# Reshaping a minibinder against a CMD domain protein

The starting design is an 87-residue helical minibinder that lies against its target, a CMD domain protein from Alphaproteobacteria, mainly through its second and third helices. Every structure and binding outcome here is computed, and nothing has been measured.

Target sequence: MKNLFETTVLYLSGLNTSSETRKAIQNRSNIFIMSDAAEDAVLRPKEFGAFDHGMRAALAARIAFQNQEDGLAHKYLEGAGNFKKVANPSYKGETKDLKSILSFMDKVAKDTRNVVAEDITALKSAHVNDADIVRLAELNSFMAYQIRLITGLRLMKGAEDERDIA

Starting binder: MEFKDFDELMAKMIKLIKKFYKDENFEDHKTFIEAFSKQIKELEEFFLDVEDDVGDDDEINDDIKKIISELIDNLKNLLKILELINE

Predicted starting complex, target first:
């Protein structure tokens, strides 16, 4: 079992070594433990379908880079294996199918409210079945959640630091 | 958002995911949805606990409210995508 402060979001928020909010974190330990459980379920599922663990890590890194979360992105890049190119947001894919997949992931990550039925049809035409489209959507949604949780934790650390200085 | 609204949202998502994975092991998807939904319920309380410790600051309070709102919208948008796949 990971140490609570070695969970991904606490480690990357900077609260892992010096936070005076440790009591609140310990009282809500389920938030951080379950964030890591969700991470495992999305990135390293037993049944990965069309997108193995390396591809999922690369897609997660891609989304993290797009959101200027470089520490998180480099963490996921370590698991990308043969798919490291995918982690680069400037890489658009070399095949028609991969171009459609990356276009969908980028659209969901940046403009989720504008996803329409035609976006789903494009993935099906790229030979992504319904189950695998769900897997892509879950990965994207998890990354959106994780990044916002890290942002919220950093705001709390910043507020705490300012109070202590004053 | 009310906790009743989260339970309804979670139930809809799990029902749709079961449609896509009848012949596959669905446990990883269930684990994700349950963890994800339960975390948001506790996050609001967590940020309120920390806010009390660091004092009320209107800018930080507004930023935290925005983050909570975005997390809720993220769940709603995931459900929308699942519904589009089902169509």
């Amino acid at each position: 079992m990971k140490n609570l402060f070695e969970t991904t979001v606490l480690y990357l928020s900077g609260l892992n070594t010096s936070s005076e909010t440790r009591k609140a974190i310990q009282n809500r330990s389920n938030i951080f433990i379950m964030s890591d459980a969700a991470e495992d379920a999305v990135l390293r599922p037993k049944e990965f379908g069309a997108f193995d663990h390396g591809m999922r890590a690369a897609l997660a890194a891609r989304i993290a880079f797009q959101n200027q979360e470089d520490g998180l992105a480099h963490k996921y890049l370590e698991g990308a294996g043969n798919f490291k190119k995918v982690a680069n947001p400037s890489y658009k894919g070399e095949t028609k199918d991969l171009k459609s997949i990356l276009s969908f992931m980028d659209k969901v990550a940046k403009d989720t409210r504008n996803v329409v039925a035609e976006d789903i049809t494009a993935l099906k035409s790229a030979h992504v079945n319904d189950a695998d489209i769900v897997r892509l959507a879950e990965l994207n949604s998890f990354m959106a959640y994780q990044i916002r949780l890290i942002t919220g934790l950093r705001l709390m650390k910043g507020a705490e630091d300012e109070r202590d200085i004053a | 958002m009310e906790f009743k609204d989260f339970d309804e949202l979670m139930a809809k998502m799990i029902k749709l995911i079961k449609k896509f994975y009848k012949d596959e092991n669905f446990e990883d998807h269930k684990t994700f949805i349950e963890a994800f939904s339960k975390q948001i319920k506790e996050l609001e309380e967590f940020f309120l606990d920390v806010e009390d410790d660091v004092g009320d600051d209107d800018e930080i309070n507004d930023d935290i409210k925005k983050i909570i709102s975005e997390l809720i919208d993220n769940l709603k948008n995931l459900l929308k995508i699942l519904e589009l796949i089902n169509e």

On helix 2, binder F32 meets target V42 and F142, while binder F46 sits among target A24, I25, I31 and L153. Helix 3 runs past target R148 and S141 to a hydrophobic patch around target I120 and V134, which helix 1 also reaches. Replacements always refer to the binder, and each step is compared with the running best, initially this design.

## Step 1: Q39I and L71I

Q: If this variant were made, would it be predicted to lose grip on the target?

A: No, its predicted grip tightens. Binder position 39, on helix 2, gives up a hydrogen bond to target Y145 but still lies against that ring and adds target M34. Binder I71, on helix 3, keeps the leucine's partners, target Y145 and R148. Branched hydrocarbon plausibly suits this largely nonpolar surface, though neither replacement is tested alone. Both carry forward.

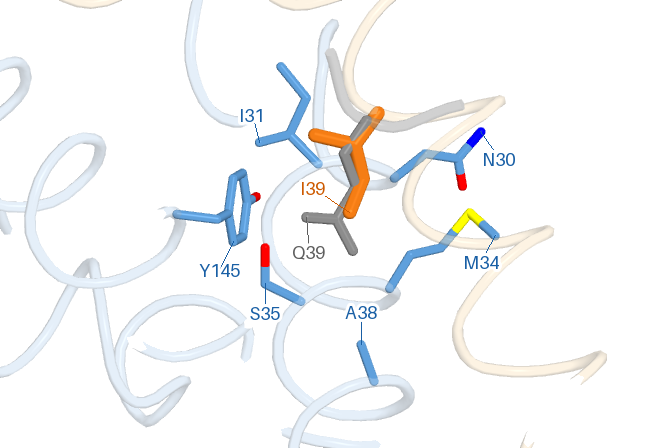
Q39I beside target I31, M34, S35 and Y145, with the old side chain gray, the new one orange and target residues blue. Only one of the repeated predictions is pictured each time, with dashes for its possible hydrogen bonds; only those that persist from model to model count as bonds in the text.

## Step 2: F47N and E70R

Q: Does this pair enhance predicted binding?

A: No, it reduces it. Binder F47 covers target G152 and M156, whereas asparagine finds no lasting partner. Binder E70 forms a salt bridge with target R148, and arginine puts a positive charge there instead. Lost packing and repulsion could both contribute. The running best stands.

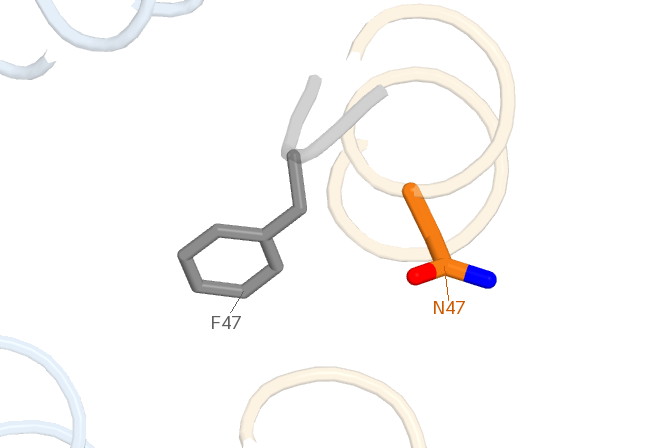
F47N, with the old binder overlaid on the new pose and no target residue near enough to draw.

## Step 3: E51D and I71V

Q: With these swapped in, does the modelled binder hold on any differently?

A: Yes, it loses hold in the model. Binder E51 only grazes target M156, and aspartate falls short. Binder V71 still meets target Y145 and R148. The smaller valine may fill that space less well, but the contacts explain little. Neither is kept.

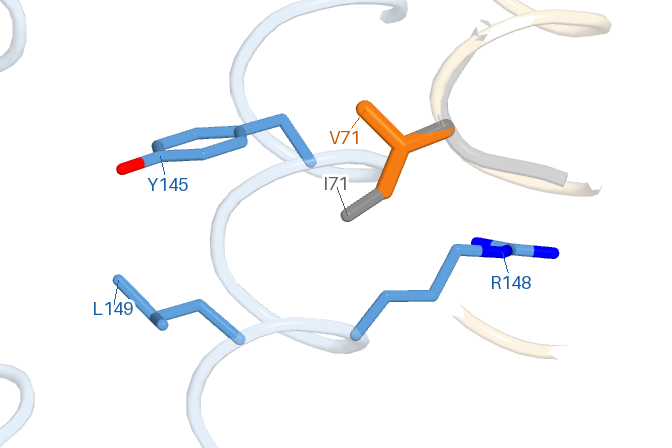
I71V beside target Y145, R148 and L149.

## Step 4: H29K and L82W

Q: How is predicted binding affected?

A: Negatively. Binder K29 turns a hydrogen bond with target E138 into a salt bridge, but also approaches the positive target R135, which may offset the gain. Binder W82 keeps contact with target V134 and adds a hydrogen bond to its backbone. Both are dropped.

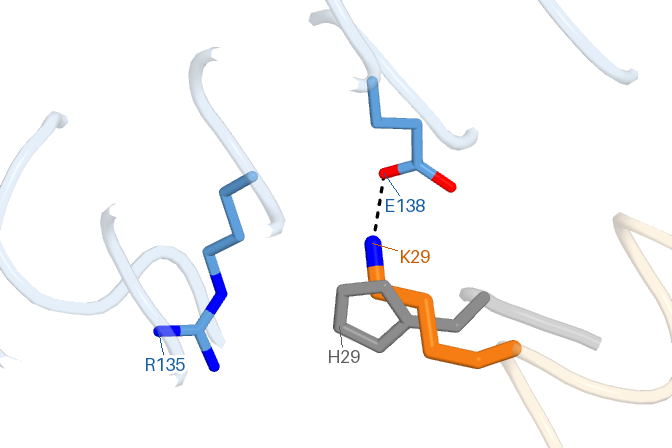
H29K with target R135 and E138.

## Step 5: L43S, V50F and N74S

Q: Should I expect these to leave binding intact, or change it?

A: Expect a change for the better. Binder S43 leaves target I31 and hydrogen bonds to target Y145. Binder F50 offers target M156 a broader surface than valine does. Binder S74 loses the asparagine's side-chain bonds to target S141, but bonds to it through the backbone and nestles against target A144 and Y145. Small side chains may let both helices settle around that tyrosine. All three join the running best.

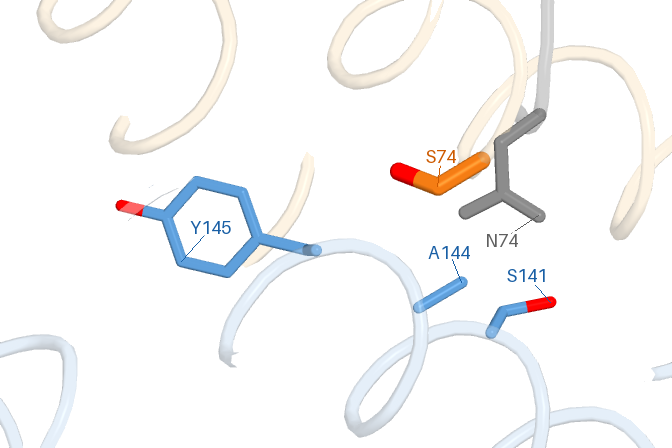
N74S beside target S141, A144 and Y145.

## Step 6: K38D and I71D

Q: Would the binder be predicted to bind better or worse?

A: Worse, apparently. Binder K38 rests on target M34, which aspartate hardly reaches. Binder D71 gains a salt bridge with target R148, but places a charge against target Y145 where isoleucine offers hydrocarbon. The cost of shedding water may outweigh that pairing. Neither carries forward.

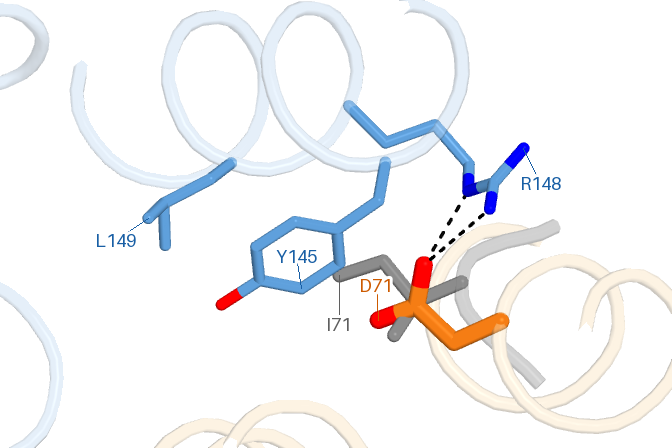
I71D with target Y145, R148 and L149.

## Step 7: F36Y, F46D and N77A

Q: Would this variant lose grip in the model?

A: Yes, its predicted grip loosens greatly. Binder D46 forms a salt bridge with target R28 but abandons the ring's pocket, including target A24, I25, I31 and L153. Binder Y36 adds hydrogen bonds to target S141, while binder A77 loses one to target T112. The emptied pocket is the likeliest cause, though it is not isolated. The running best is unchanged.

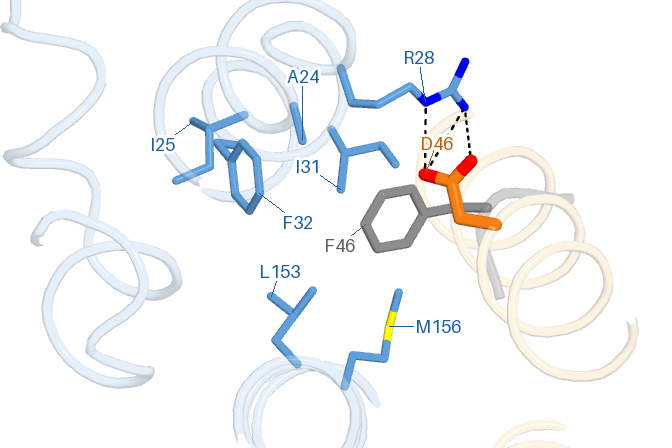
F46D amid target A24, I25, R28, I31 and L153.

## Step 8: Y21W, F36L and I67Q

Q: Do these enhance computed binding?

A: No, computed binding is essentially unaltered. On helix 1, binder W21 loses a hydrogen bond to the backbone of target A131 but adds contact with target R135. Binder L36 retains target F142 and Y145, and binder Q67 retains target T151 and G152. Similar coverage may explain the tie. None is kept.

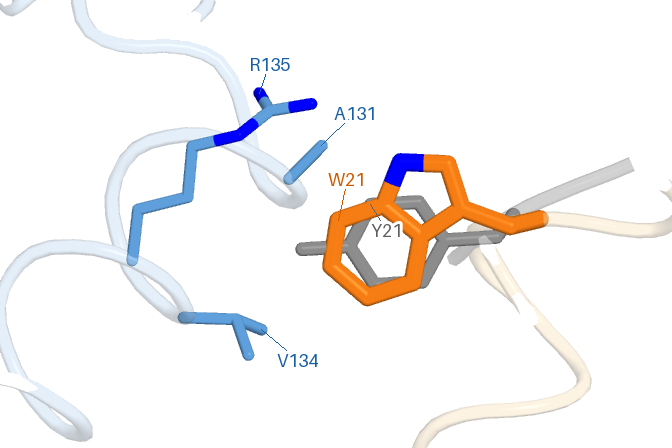
Y21W beside target A131, V134 and R135.

## Step 9: Y21I, L82M and L84N

Q: Does this variant hold on any differently in the prediction?

A: Not really; the predicted hold is much as before. Binder I21 stays against target A131 and V134 without the hydrogen bond. Binder M82 only brushes target V134, and binder N84 keeps target I120 while releasing target V115, V116 and A117. These outlying contacts seem forgiving. The running best remains.

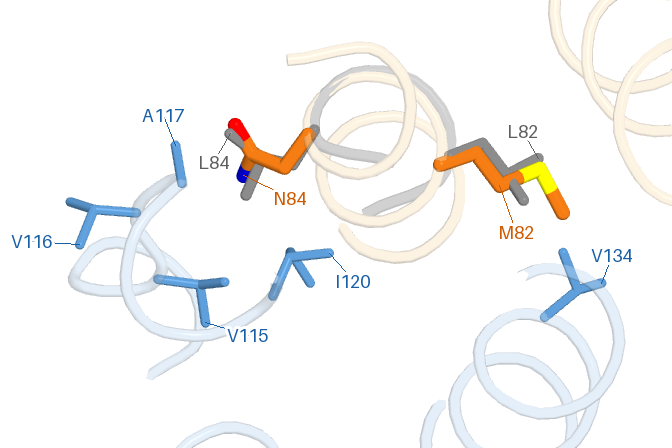
L84N and L82M near target V115, V116, A117, I120 and V134.

## Step 10: H29S, K38Y and I60L

Q: How is modelled binding affected?

A: Positively. Binder S29 preserves the hydrogen bond to target E138 with less bulk. Binder Y38 keeps target M34 and adds contact and a hydrogen bond with target N30. Binder L60 moves from target A159 to L155. Elsewhere, binder Y21 and E24 gain polar links to target R135. The credit cannot be divided, and all three carry forward.

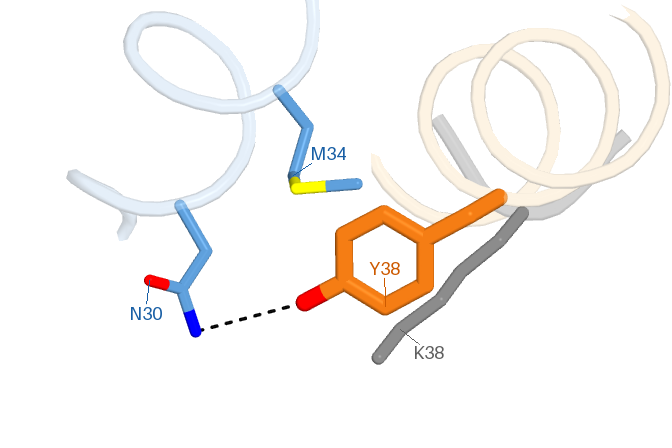
K38Y with target N30 and M34.

## Step 11: F32I, I71V and I81A

Q: Should I expect binding to stay intact?

A: No, expect a large change for the worse. Binder I32 loses the ring's contacts with target A38 and F142. Binder A81 gives up target V108 and T112 and only skims its remaining neighbours, while binder V71 keeps its partners. Shrinking three hydrophobic side chains together probably leaves the interface underfilled. All are discarded.

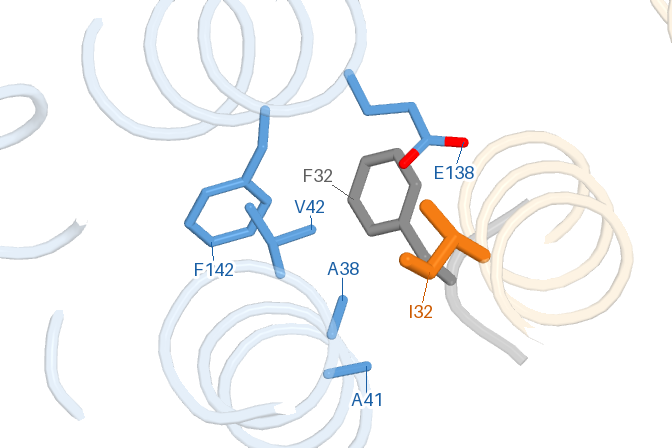
F32I among target A38, A41, V42, E138 and F142.

## Step 12: Y38F and S74V

Q: Is predicted binding better or worse afterwards?

A: Neither, it should be similar. Binder F38 loses the hydrogen bond to target N30 yet still covers it and target M34, suggesting that the hydroxyl is dispensable. Binder V74 adds target S141 and A144 to the serine's contact with target Y145, so another small residue appears to fit. The running best stays.

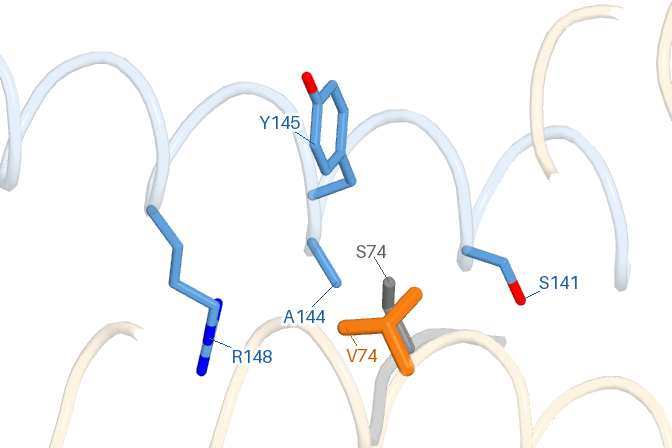
S74V beside target S141, A144, Y145 and R148.

## Step 13: K80S and I81F

Q: Would this pair be predicted to loosen the grip?

A: No, the predicted grip stays about the same. Binder S80 loses the lysine's hydrogen bonds to the backbone of target T112, R113 and V115. Binder F81 leaves target V108 and T112 and reaches target F104, V115, I120 and I133. A loss and a gain may cancel, or both may matter little. Neither is adopted.

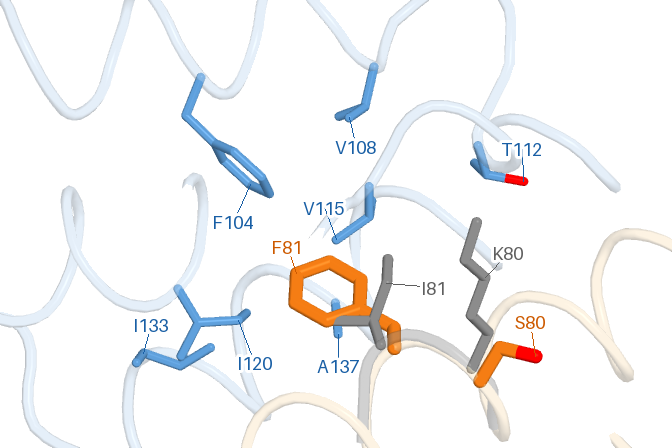
I81F and K80S near target F104, T112, V115, I120 and I133.

## Step 14: F36P, F50S and I85P

Q: Do these enhance predicted binding?

A: No, they reduce it sharply. Binder P36 loses target S141, F142 and Y145. Binder S50 gives up most of the ring's contact with target L155, M156 and A159. Binder P85 trades target I120, D130 and I133 for A117. Proline also lacks the backbone NH a helix needs, so distortion may compound the lost packing. All are dropped.

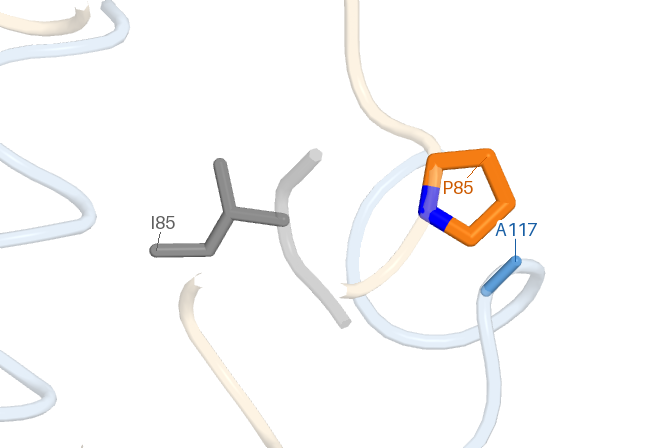
I85P near target A117, with the old binder overlaid on the new pose.

## Step 15: I67V and L82R

Q: With these swapped in, does the modelled hold change?

A: Yes, the modelled binder loses hold. Binder V67 still meets target T151 and G152, but binder R82 no longer rests on target V134. Binder F20 and Y21 also lose contacts nearby, so the new charge may unsettle that corner. The running best stands.

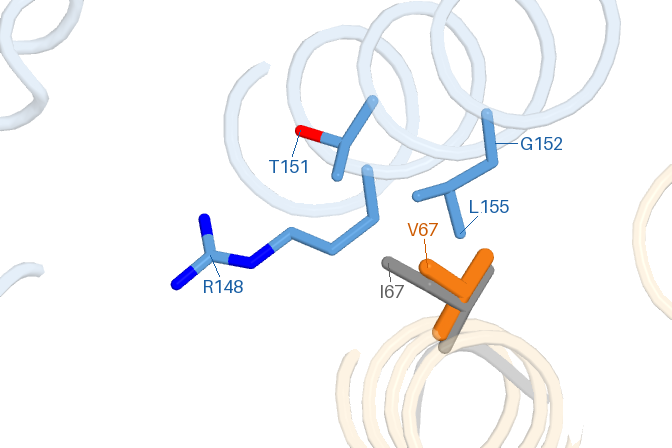
I67V beside target R148, T151, G152 and L155.

## Step 16: S29R, E45Q and S74H

Q: How is computed binding affected?

A: Negatively. Binder R29 forms a salt bridge with target E138, yet binder Y21 and E24 lose their polar links to target R135. As in step 4, a positive residue here may be unwelcome. Binder Q45 forfeits a salt bridge with target R28. Binder H74 leaves target Y145 for A109, T112 and A144, perhaps because it is too bulky. None carries forward.

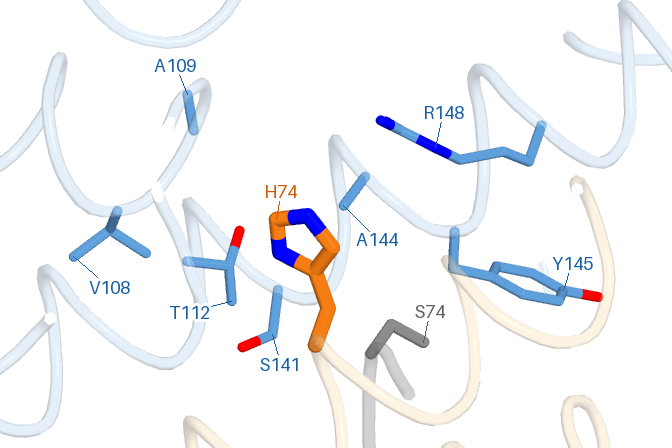
S74H among target A109, T112, S141, A144 and Y145.

## Step 17: E24V and I85L

Q: Should I expect these to change binding?

A: No, expect it to stay about intact. In a loop, binder V24 gives up the salt bridge with target R135, which is perhaps exposed enough to be worth little. Binder L85 loses target I120 but keeps target D130 and I133. The running best is retained.

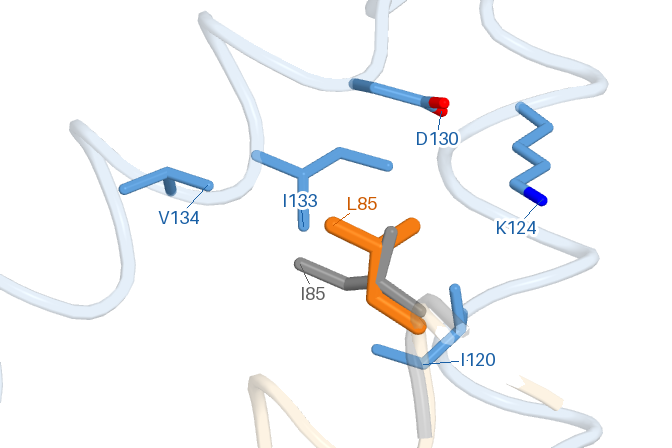
I85L beside target I120, D130, I133 and V134.

## Step 18: F32A and F46E

Q: Would predicted binding be better or worse?

A: Far worse, apparently. Binder A32 loses the ring's seat among target A38, V42, E138 and F142, and binder E46 vacates the pocket around target I25, I31 and L153. Neither finds a lasting partner, and the binder shifts position, suggesting that the two rings together anchor helix 2. Both are discarded.

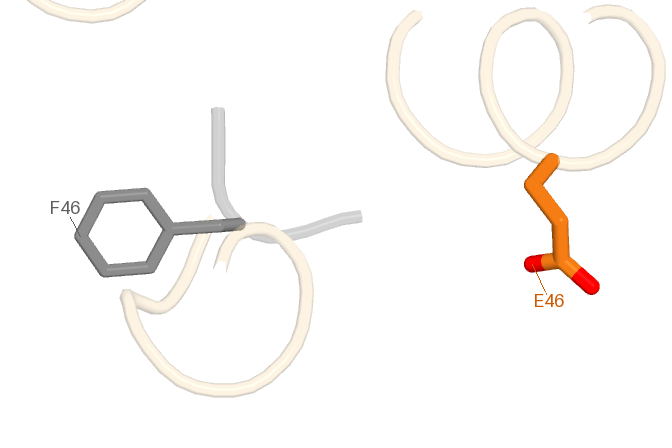
F46E, with the old binder overlaid on the new pose and no target residue near enough to draw.

## The resulting design

The overall best comes from step 10 and carries H29S, K38Y, Q39I, L43S, V50F, I60L, L71I and N74S. It is predicted to bind far better than the start, with a confidently modelled interface.

Final binder: MEFKDFDELMAKMIKLIKKFYKDENFEDSKTFIEAFSYIIKESEEFFLDFEDDVGDDDELNDDIKKIISEIIDSLKNLLKILELINE

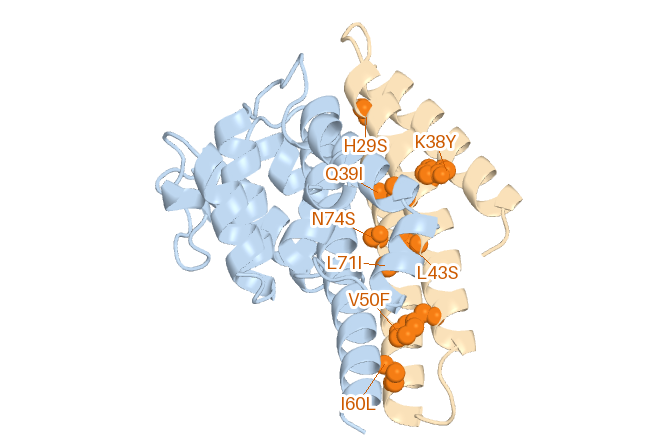
The final complex, with the target pale blue, the binder pale orange and side chains that differ from the start as orange spheres.

## What this target wants

Because replacements come in groups, these preferences are inferences. The predictions favor large hydrophobic side chains along binder helix 2: phenylalanine at 32 and 46 as apparent anchors, at 47 and 50 near target M156, and phenylalanine or leucine at 36. Around target Y145, they favor isoleucine at binder 39 and 71, serine at 43, and serine or valine at 74.

They also favor an aromatic ring at binder 38, serine at 29, leucine at 60, hydrophobic bulk at 81 and 85, and acids at 45 and 70 facing target R28 and R148. Binder 21, 24 and 84 appear tolerant.

The predictions disfavor shrinking the anchors, placing proline in the helices, and introducing positive charges at binder 29, 70 or 82. They also weigh against trading hydrophobic contact for a salt bridge at binder 46 or 71.